Side-chain substitutions in a minibinder for a Sesamum PUM-HD domain-containing protein

The target, possibly one domain of this protein: MLVDECEGPQLDSLVGRILSRGKYFLSAAFAKKGAISIIKLIRKVKKSSPHAMAMTTVLSTRFMDIMTHPTTRDVILQCLILFPRQPNEVLYEKVILHFHDLAIDEVGCGSLIYCIALIGGDQRVRLLDQIADVSDFLLYDPYGNYVVQNLLGLNNESAAK

The starting binder, 83 residues long: SKSFAEKFAEIFKELFDVFDKKLKKKGKKKAVKELKDLKEKFFKALSKVIDSKDPKEKLAAYKEAYKILAELFKKYKKFLRSN

Predicted starting complex, target first:
Amino acid sequence: MLVDECEGPQLDSLVGRILSRGKYFLSAAFAKKGAISIIKLIRKVKKSSPHAMAMTTVLSTRFMDIMTHPTTRDVILQCLILFPRQPNEVLYEKVILHFHDLAIDEVGCGSLIYCIALIGGDQRVRLLDQIADVSDFLLYDPYGNYVVQNLLGLNNESAAK
Amino acid sequence: SKSFAEKFAEIFKELFDVFDKKLKKKGKKKAVKELKDLKEKFFKALSKVIDSKDPKEKLAAYKEAYKILAELFKKYKKFLRSN
Repeated sequence: MLVDECEGPQLDSLVGRILSRGKYFLSAAFAKKGAISIIKLIRKVKKSSPHAMAMTTVLSTRFMDIMTHPTTRDVILQCLILFPRQPNEVLYEKVILHFHDLAIDEVGCGSLIYCIALIGGDQRVRLLDQIADVSDFLLYDPYGNYVVQNLLGLNNESAAK
Repeated sequence: SKSFAEKFAEIFKELFDVFDKKLKKKGKKKAVKELKDLKEKFFKALSKVIDSKDPKEKLAAYKEAYKILAELFKKYKKFLRSN
């Protein structure tokens, strides 16, 4: 995929062709080279709201498969980091819907920490309401406790592993 | 440009505001007032985690912050459970 060489109208056309084949786009996301190429595409189109929204919409159809995958999760995480809020709203709806399943998953709990740091607007209020409701569970569940440890800053000091 | 630690401190403030709103909806403004000092102690401990350069001091501040947070969650849940 020659994403690095495309600009302007050429990039728009390439993105449109890639996303019209959503099944293949998602399959590429789970391949290591495909995920790298998709992240490069994310960087190229981050200022184009229609392209960003098309990408996040396609990614949202396999949200949990991606966010619990040790390397593919970076595709969604880069969307959350690089895209403006509006294209990412569909992904944050999935975070809210799947909060518990993310919190108890070995990989998903780490993905959730990034989501908590980045979420904004009304979705942030809704997510914090869920956290308040299950705060005691987070203290006692091994992966929920890992989320709390990261929110308190402990793992900044444990980077020595 | 904020660190994750600074972002997460803001998250805890907002989380306690969520808890406080839940208590106020149940008519429990006295409980909100009672927890004010404990929240202040939490944020003092959290500031030490953020500001300390010594790993031993950071770990001690973290343990203090965690202990206070666990107490806050237990007290909030107890107040929300009671009539």

The site is mostly helical, with hydrophobic target residues such as I116, L139, L151 and L152 alongside charged R124, D129 and D133. The binder meets it chiefly through helices 1 and 3. Residue numbers above 83 always belong to the target. Every structure and binding verdict here comes from computation, with no experimental data behind it. Each candidate is made from, and compared with, the incumbent, the best design so far.

Candidate 1 substitutes K to Y at position 22 and K to M at position 74. K22, in helix 1, forms salt bridges with target D129 and D133; K74, in helix 3, grazes Y140. True or false: the pair is predicted to cost binding.

Result: True, and heavily. No reliable binding arrangement emerges. Losing the salt bridges is a plausible cause, but neither substitution is tested alone.

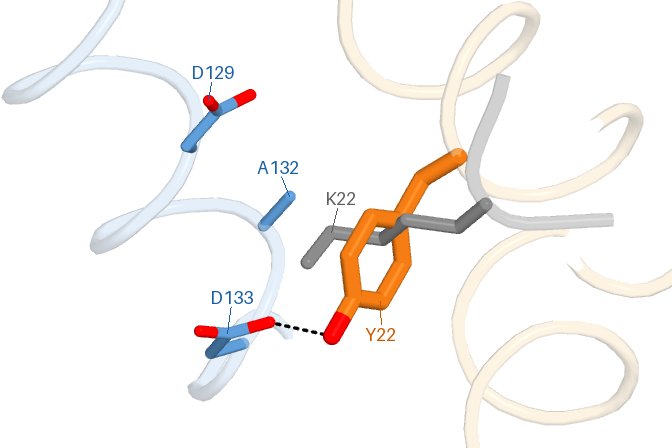
K to Y at position 22, with the old side chain gray, the new one orange and target D129, A132 and D133 blue. Throughout, dashed lines are the polar contacts of just the one model drawn; some don't hold up in repeat predictions, and the text doesn't count them.

Candidate 2 substitutes K to M at position 7 in helix 1, where lysine brushes target A117, L118 and R124. What does this do to predicted affinity?

Result: It leaves it about the same. Methionine only skims A117 and R124, so its hydrophobic surface probably goes largely unused.

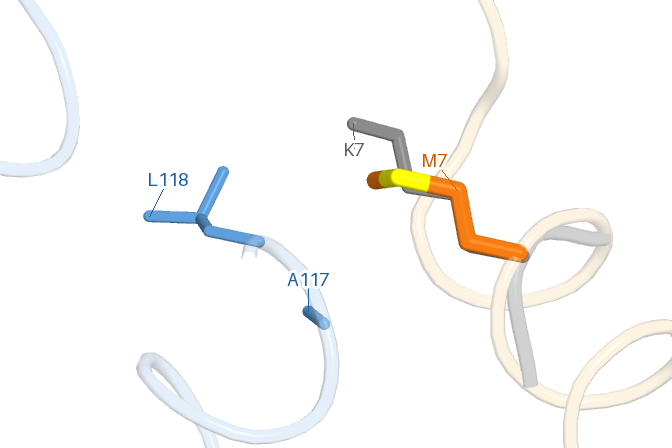
K to M at position 7, with target A117 and L118.

Candidate 3 substitutes I to F at position 11 in helix 1, where isoleucine rests against target I116. Is this a gain or a loss for binding?

Result: A predicted gain, and this becomes the incumbent. F11 keeps I116 and reaches L128, I131 and L151, suggesting that the ring fills hydrophobic space isoleucine leaves open. Elsewhere, binder Y66 gains a hydrogen bond to the L139 backbone, and K77 trades one to the D133 backbone for contact with D136.

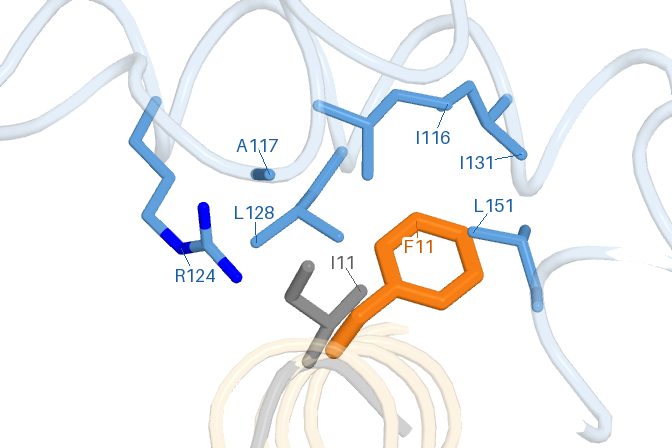
I to F at position 11, with target I116, L128, I131 and L151.

Candidate 4 substitutes L to H at position 69 in helix 3, where leucine lies against target L152. How is binding affected?

Result: Very negatively, in the prediction, with no convincing complex. Polar histidine probably suits this leucine-to-leucine contact poorly.

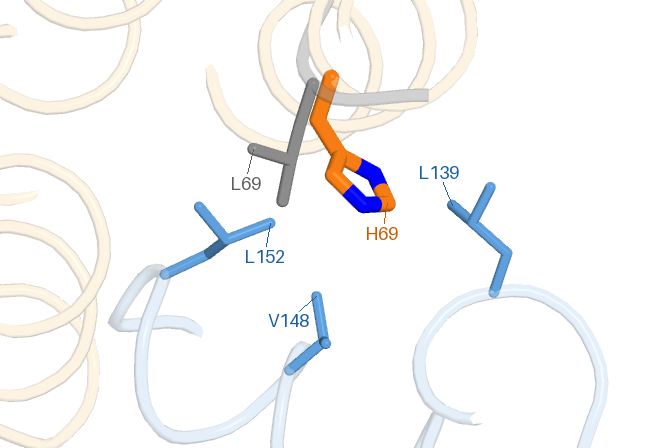
L to H at position 69, overlaid on the incumbent's pose, with target L139, V148 and L152.

Candidate 5 substitutes F to Y at position 8 and L to Q at position 59. F8, in helix 1, contacts target I113, A117, N150 and L151; L59, in helix 3, grazes L154. Does this variant hold the target more tightly?

Result: Seemingly not; its modelled grip stays similar. Y8 gains a hydrogen bond to the I113 backbone but loses N150, Q59 has no lasting target contact, and binder Y66 loses its backbone bond to L139. These changes may offset one another.

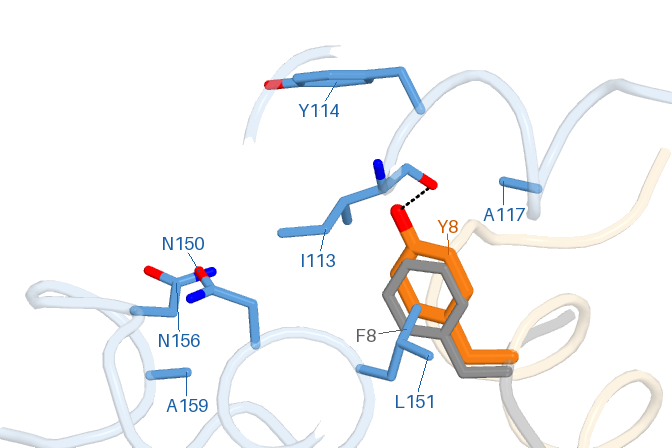
F to Y at position 8, with target I113, A117, N150 and L151.

Candidate 6 substitutes L to E at position 59, the leucine that just reaches target L154. In which direction does affinity shift?

Result: Neither; predicted affinity is about unchanged. E59 also just reaches L154, and Y66 again loses its bond to L139. The position seems peripheral enough to accept a charge.

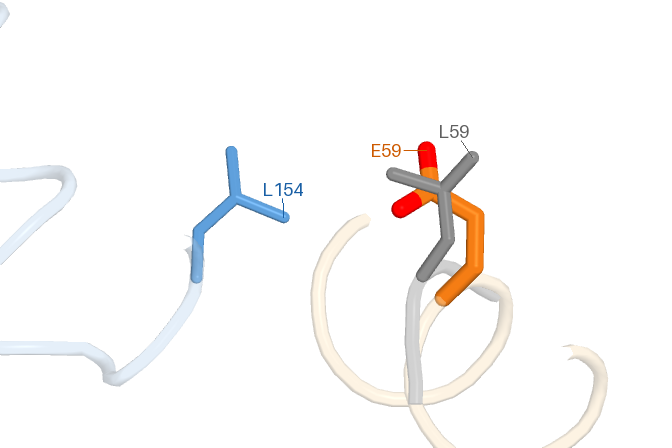
L to E at position 59, with target L154.

Candidate 7 substitutes K to Q at position 7 and V to F at position 18, both in helix 1. In the incumbent, K7 sits against target A117 and V18 against L128. True or false: the pair is predicted to weaken binding.

Result: True, by a wide margin, and the binder has no dependable placement. Since position 7 tolerates methionine, crowding by F18 is a reasonable suspect, though an unproven one.

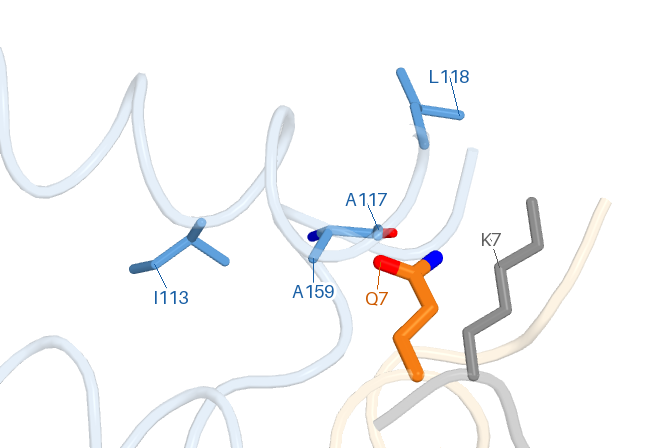
K to Q at position 7, overlaid on the incumbent's pose, with target A117 and L118.

Candidate 8 substitutes K to G at position 22 and F to M at position 73. K22 pairs with target D129 and D133; F73, in helix 3, covers S135, L138 and L139. What does this do to predicted affinity?

Result: It reduces it sharply, leaving no trustworthy complex. Glycine removes the charge and can destabilize a helix, while methionine lacks the ring's broad face. Either or both could be responsible.

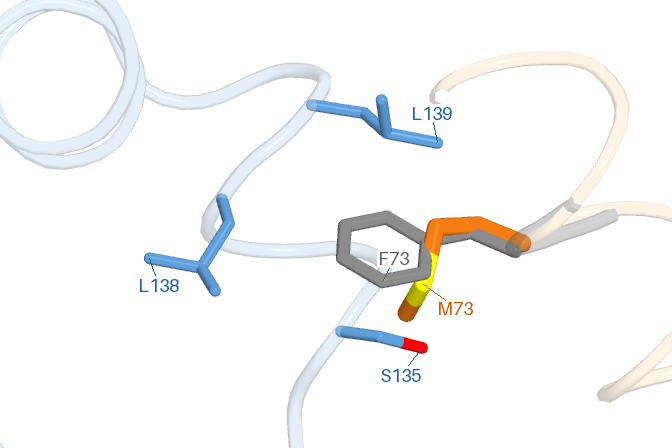
F to M at position 73, overlaid on the incumbent's pose, with target S135, L138 and L139.

Candidate 9 substitutes E to M at position 14 in helix 1. Glutamate lies against target R124 and L128 and forms a salt bridge with R124. Is this a gain or a loss?

Result: A large predicted loss, with no reliable bound arrangement. Methionine can pack but cannot pair with arginine's charge, so the salt bridge probably matters.

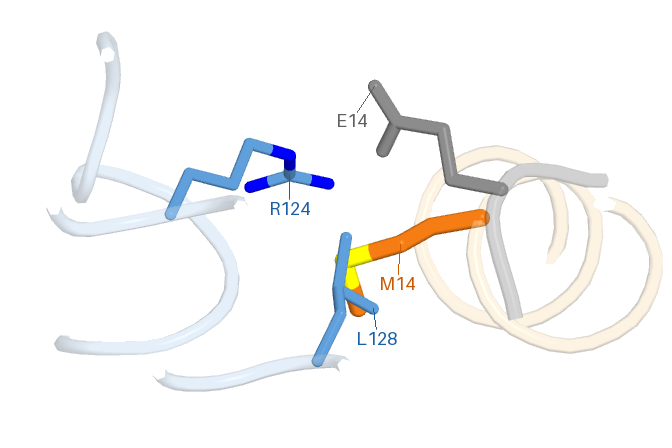
E to M at position 14, overlaid on the incumbent's pose, with target R124 and L128.

Candidate 10 substitutes F to M at position 4, early in helix 1, where the ring meets target Y114, A117 and A159. How is predicted binding affected?

Result: Hardly at all. M4 keeps only A117, which suggests that the ring's other contacts contribute little.

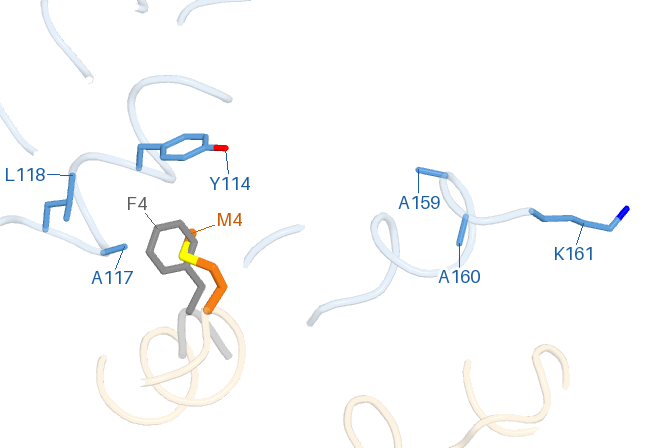
F to M at position 4, with target Y114, A117 and A159.

Candidate 11 substitutes L to Q at position 15 in helix 1, where leucine nestles against target L128, I131 and A132. Does this variant hold on more tightly?

Result: No; its predicted grip loosens greatly, and its placement is uncertain. A polar amide likely gives up water here without finding hydrogen-bond partners in return.

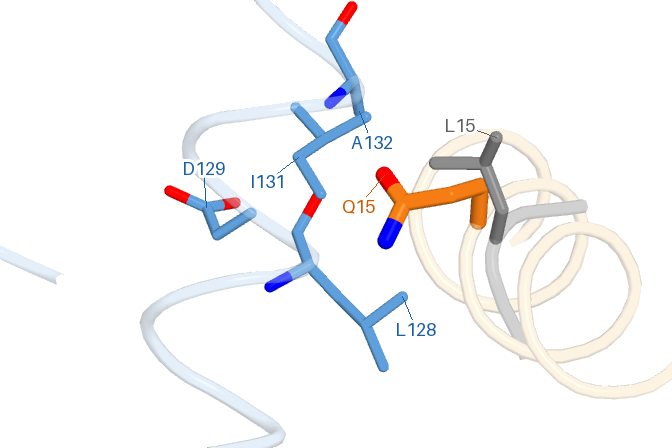
L to Q at position 15, overlaid on the incumbent's pose, with target L128, I131 and A132.

Candidate 12 substitutes E to R at position 10 in helix 1, where glutamate lightly touches target R124. Which way does affinity move?

Result: Neither way, by prediction. R10 brings a like charge near R124, but these flexible side chains may adjust enough to soften the repulsion.

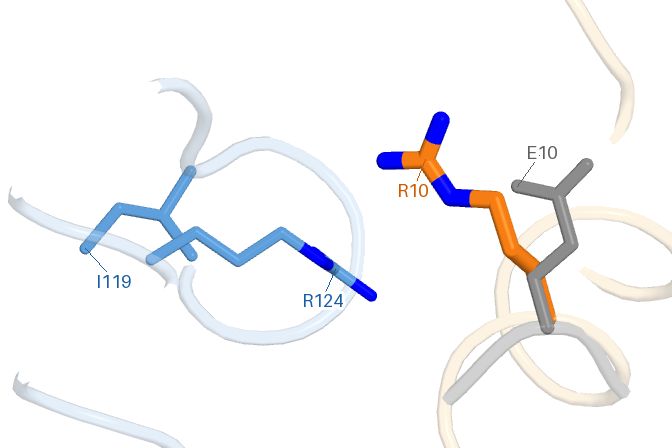
E to R at position 10, with target I119 and R124.

Candidate 13 substitutes L to I at position 15, the leucine against target L128, I131 and A132. True or false: this costs some binding.

Result: True; predicted binding falls. I15 touches the same residues, so the contacts do not explain the loss. Isoleucine's branching near the backbone may fit less well.

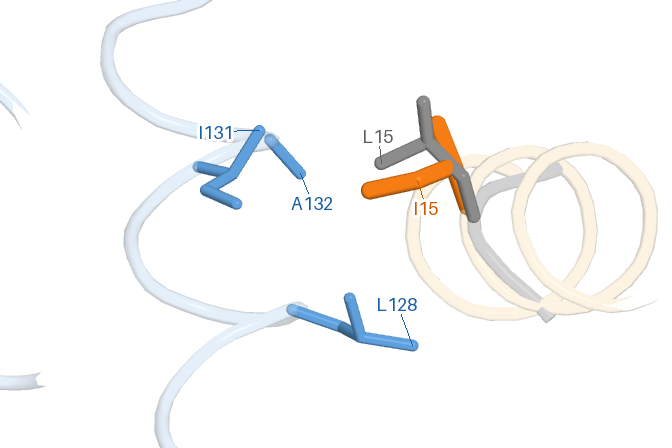
L to I at position 15, with target L128, I131 and A132.

Candidate 14 substitutes F to L at position 4 and Y to H at position 62. F4 meets target Y114, A117 and A159; Y62, in helix 3, rests on Q149, L152 and L154. What does the pair do to predicted affinity?

Result: It raises it, and both substitutions join F11 in the incumbent. H62 keeps tyrosine's contacts and hydrogen-bonds to the side chain and backbone of Q149, while L4 merely brushes the target. Binder Y66 gains contact with Q149 and K74 with L139; K7, F8 and V49 lose their packing against A117, N150 and G153, respectively. The new hydrogen bonds could explain the gain, but neither substitution is isolated.

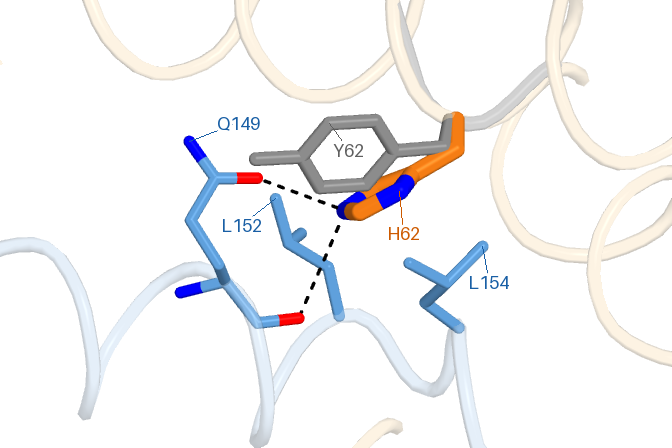
Y to H at position 62, with target Q149, L152 and L154.

Candidate 15 substitutes K to R at position 22, the lysine bridging target D129 and D133. Is this a gain or a loss for binding?

Result: A predicted gain, making this the incumbent. R22 keeps both salt bridges and adds a hydrogen bond to the D129 backbone, probably helped by arginine's reach and extra donors. Binder K7 regains A117 and V18 gains A132, while L15 loses L128.

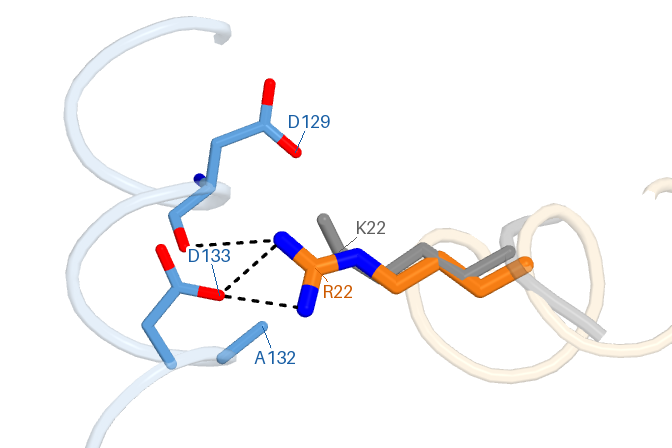
K to R at position 22, with target D129, A132 and D133.

Candidate 16 substitutes E to Y at position 14, where glutamate pairs with target R124 and touches L128. How is binding affected?

Result: Predicted binding suffers badly, and no credible complex emerges. Tyrosine, like methionine, is uncharged, which again points to the salt bridge.

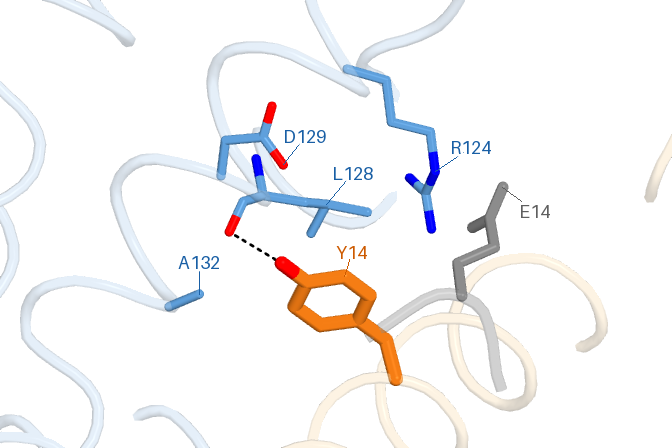
E to Y at position 14, overlaid on the incumbent's pose, with target R124 and L128.

Candidate 17 substitutes Y to F at position 66 in helix 3. Tyrosine contacts target L139, V148, Q149 and L152 and hydrogen-bonds to N145. Does this variant grip more tightly?

Result: Seemingly not; its computed grip stays similar. F66 loses N145 and Q149 but keeps the hydrophobic partners, and binder A70 replaces K74 against L139. The ring appears to matter more than the hydroxyl.

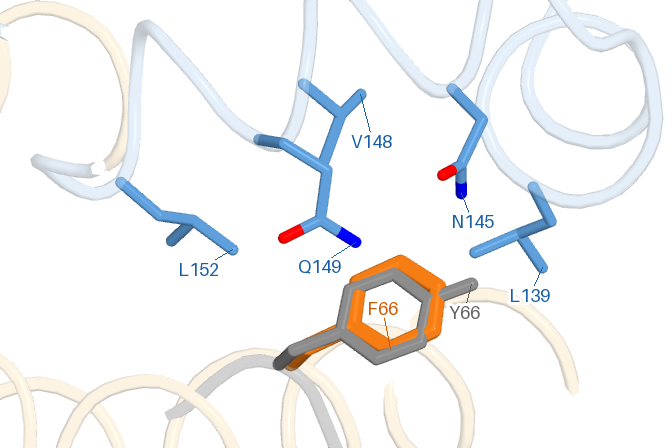
Y to F at position 66, with target L139, N145, V148 and L152.

Candidate 18 substitutes A to S at position 70 and K to L at position 74, both in helix 3. A70 grazes target L139, and K74 leans on it. In which direction does affinity shift?

Result: Neither; expected affinity is much the same. S70 skims L139 and L74 skims L139 and Y140, probably too lightly to matter.

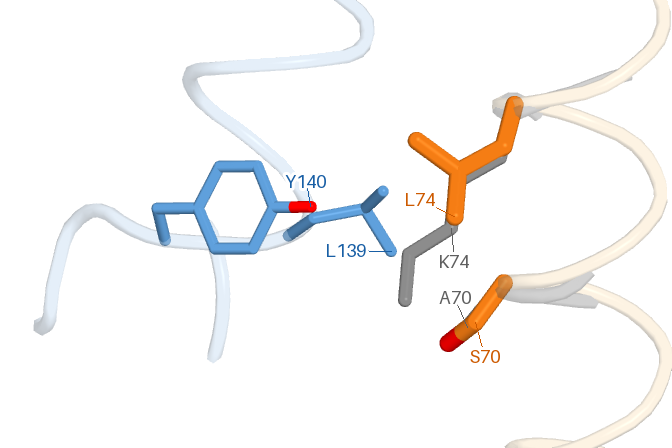
K to L at position 74 and A to S at position 70, with target L139 and Y140.

The best design is candidate 15, which carries L4, F11, R22 and H62. Its interface is confidently modelled, and it is predicted to bind far better than the start.

Its sequence: SKSLAEKFAEFFKELFDVFDKRLKKKGKKKAVKELKDLKEKFFKALSKVIDSKDPKEKLAAHKEAYKILAELFKKYKKFLRSN

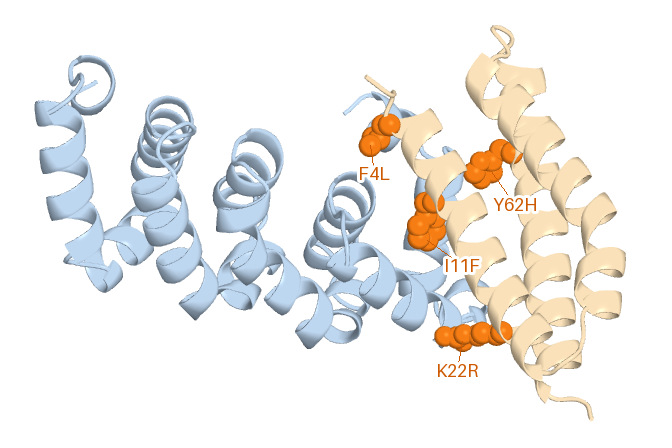
The final complex, with the target pale blue, the binder pale orange and side chains that differ from the start as orange spheres.

The predictions favor a hydrophobic binder face with well-matched polar partners beside it. On helix 1, that means aromatic rings at 8 and 11 and leucine at 15, with glutamate at 14 for target R124 and arginine at 22 for D129 and D133. On helix 3, they favor an aromatic ring at 66, leucine at 69 against L152, and possibly histidine at 62 for Q149. Binder F12, F42 and L46 also surround L152, and F73 covers L139, though none is tested alone.

Binder positions 4, 7, 10, 59, 70 and 74 tolerate some change. The predictions argue against removing the charge at 14, and probably at 22, against polar side chains at 15 or 69, against even isoleucine at 15 and, more tentatively, against extra bulk at 18.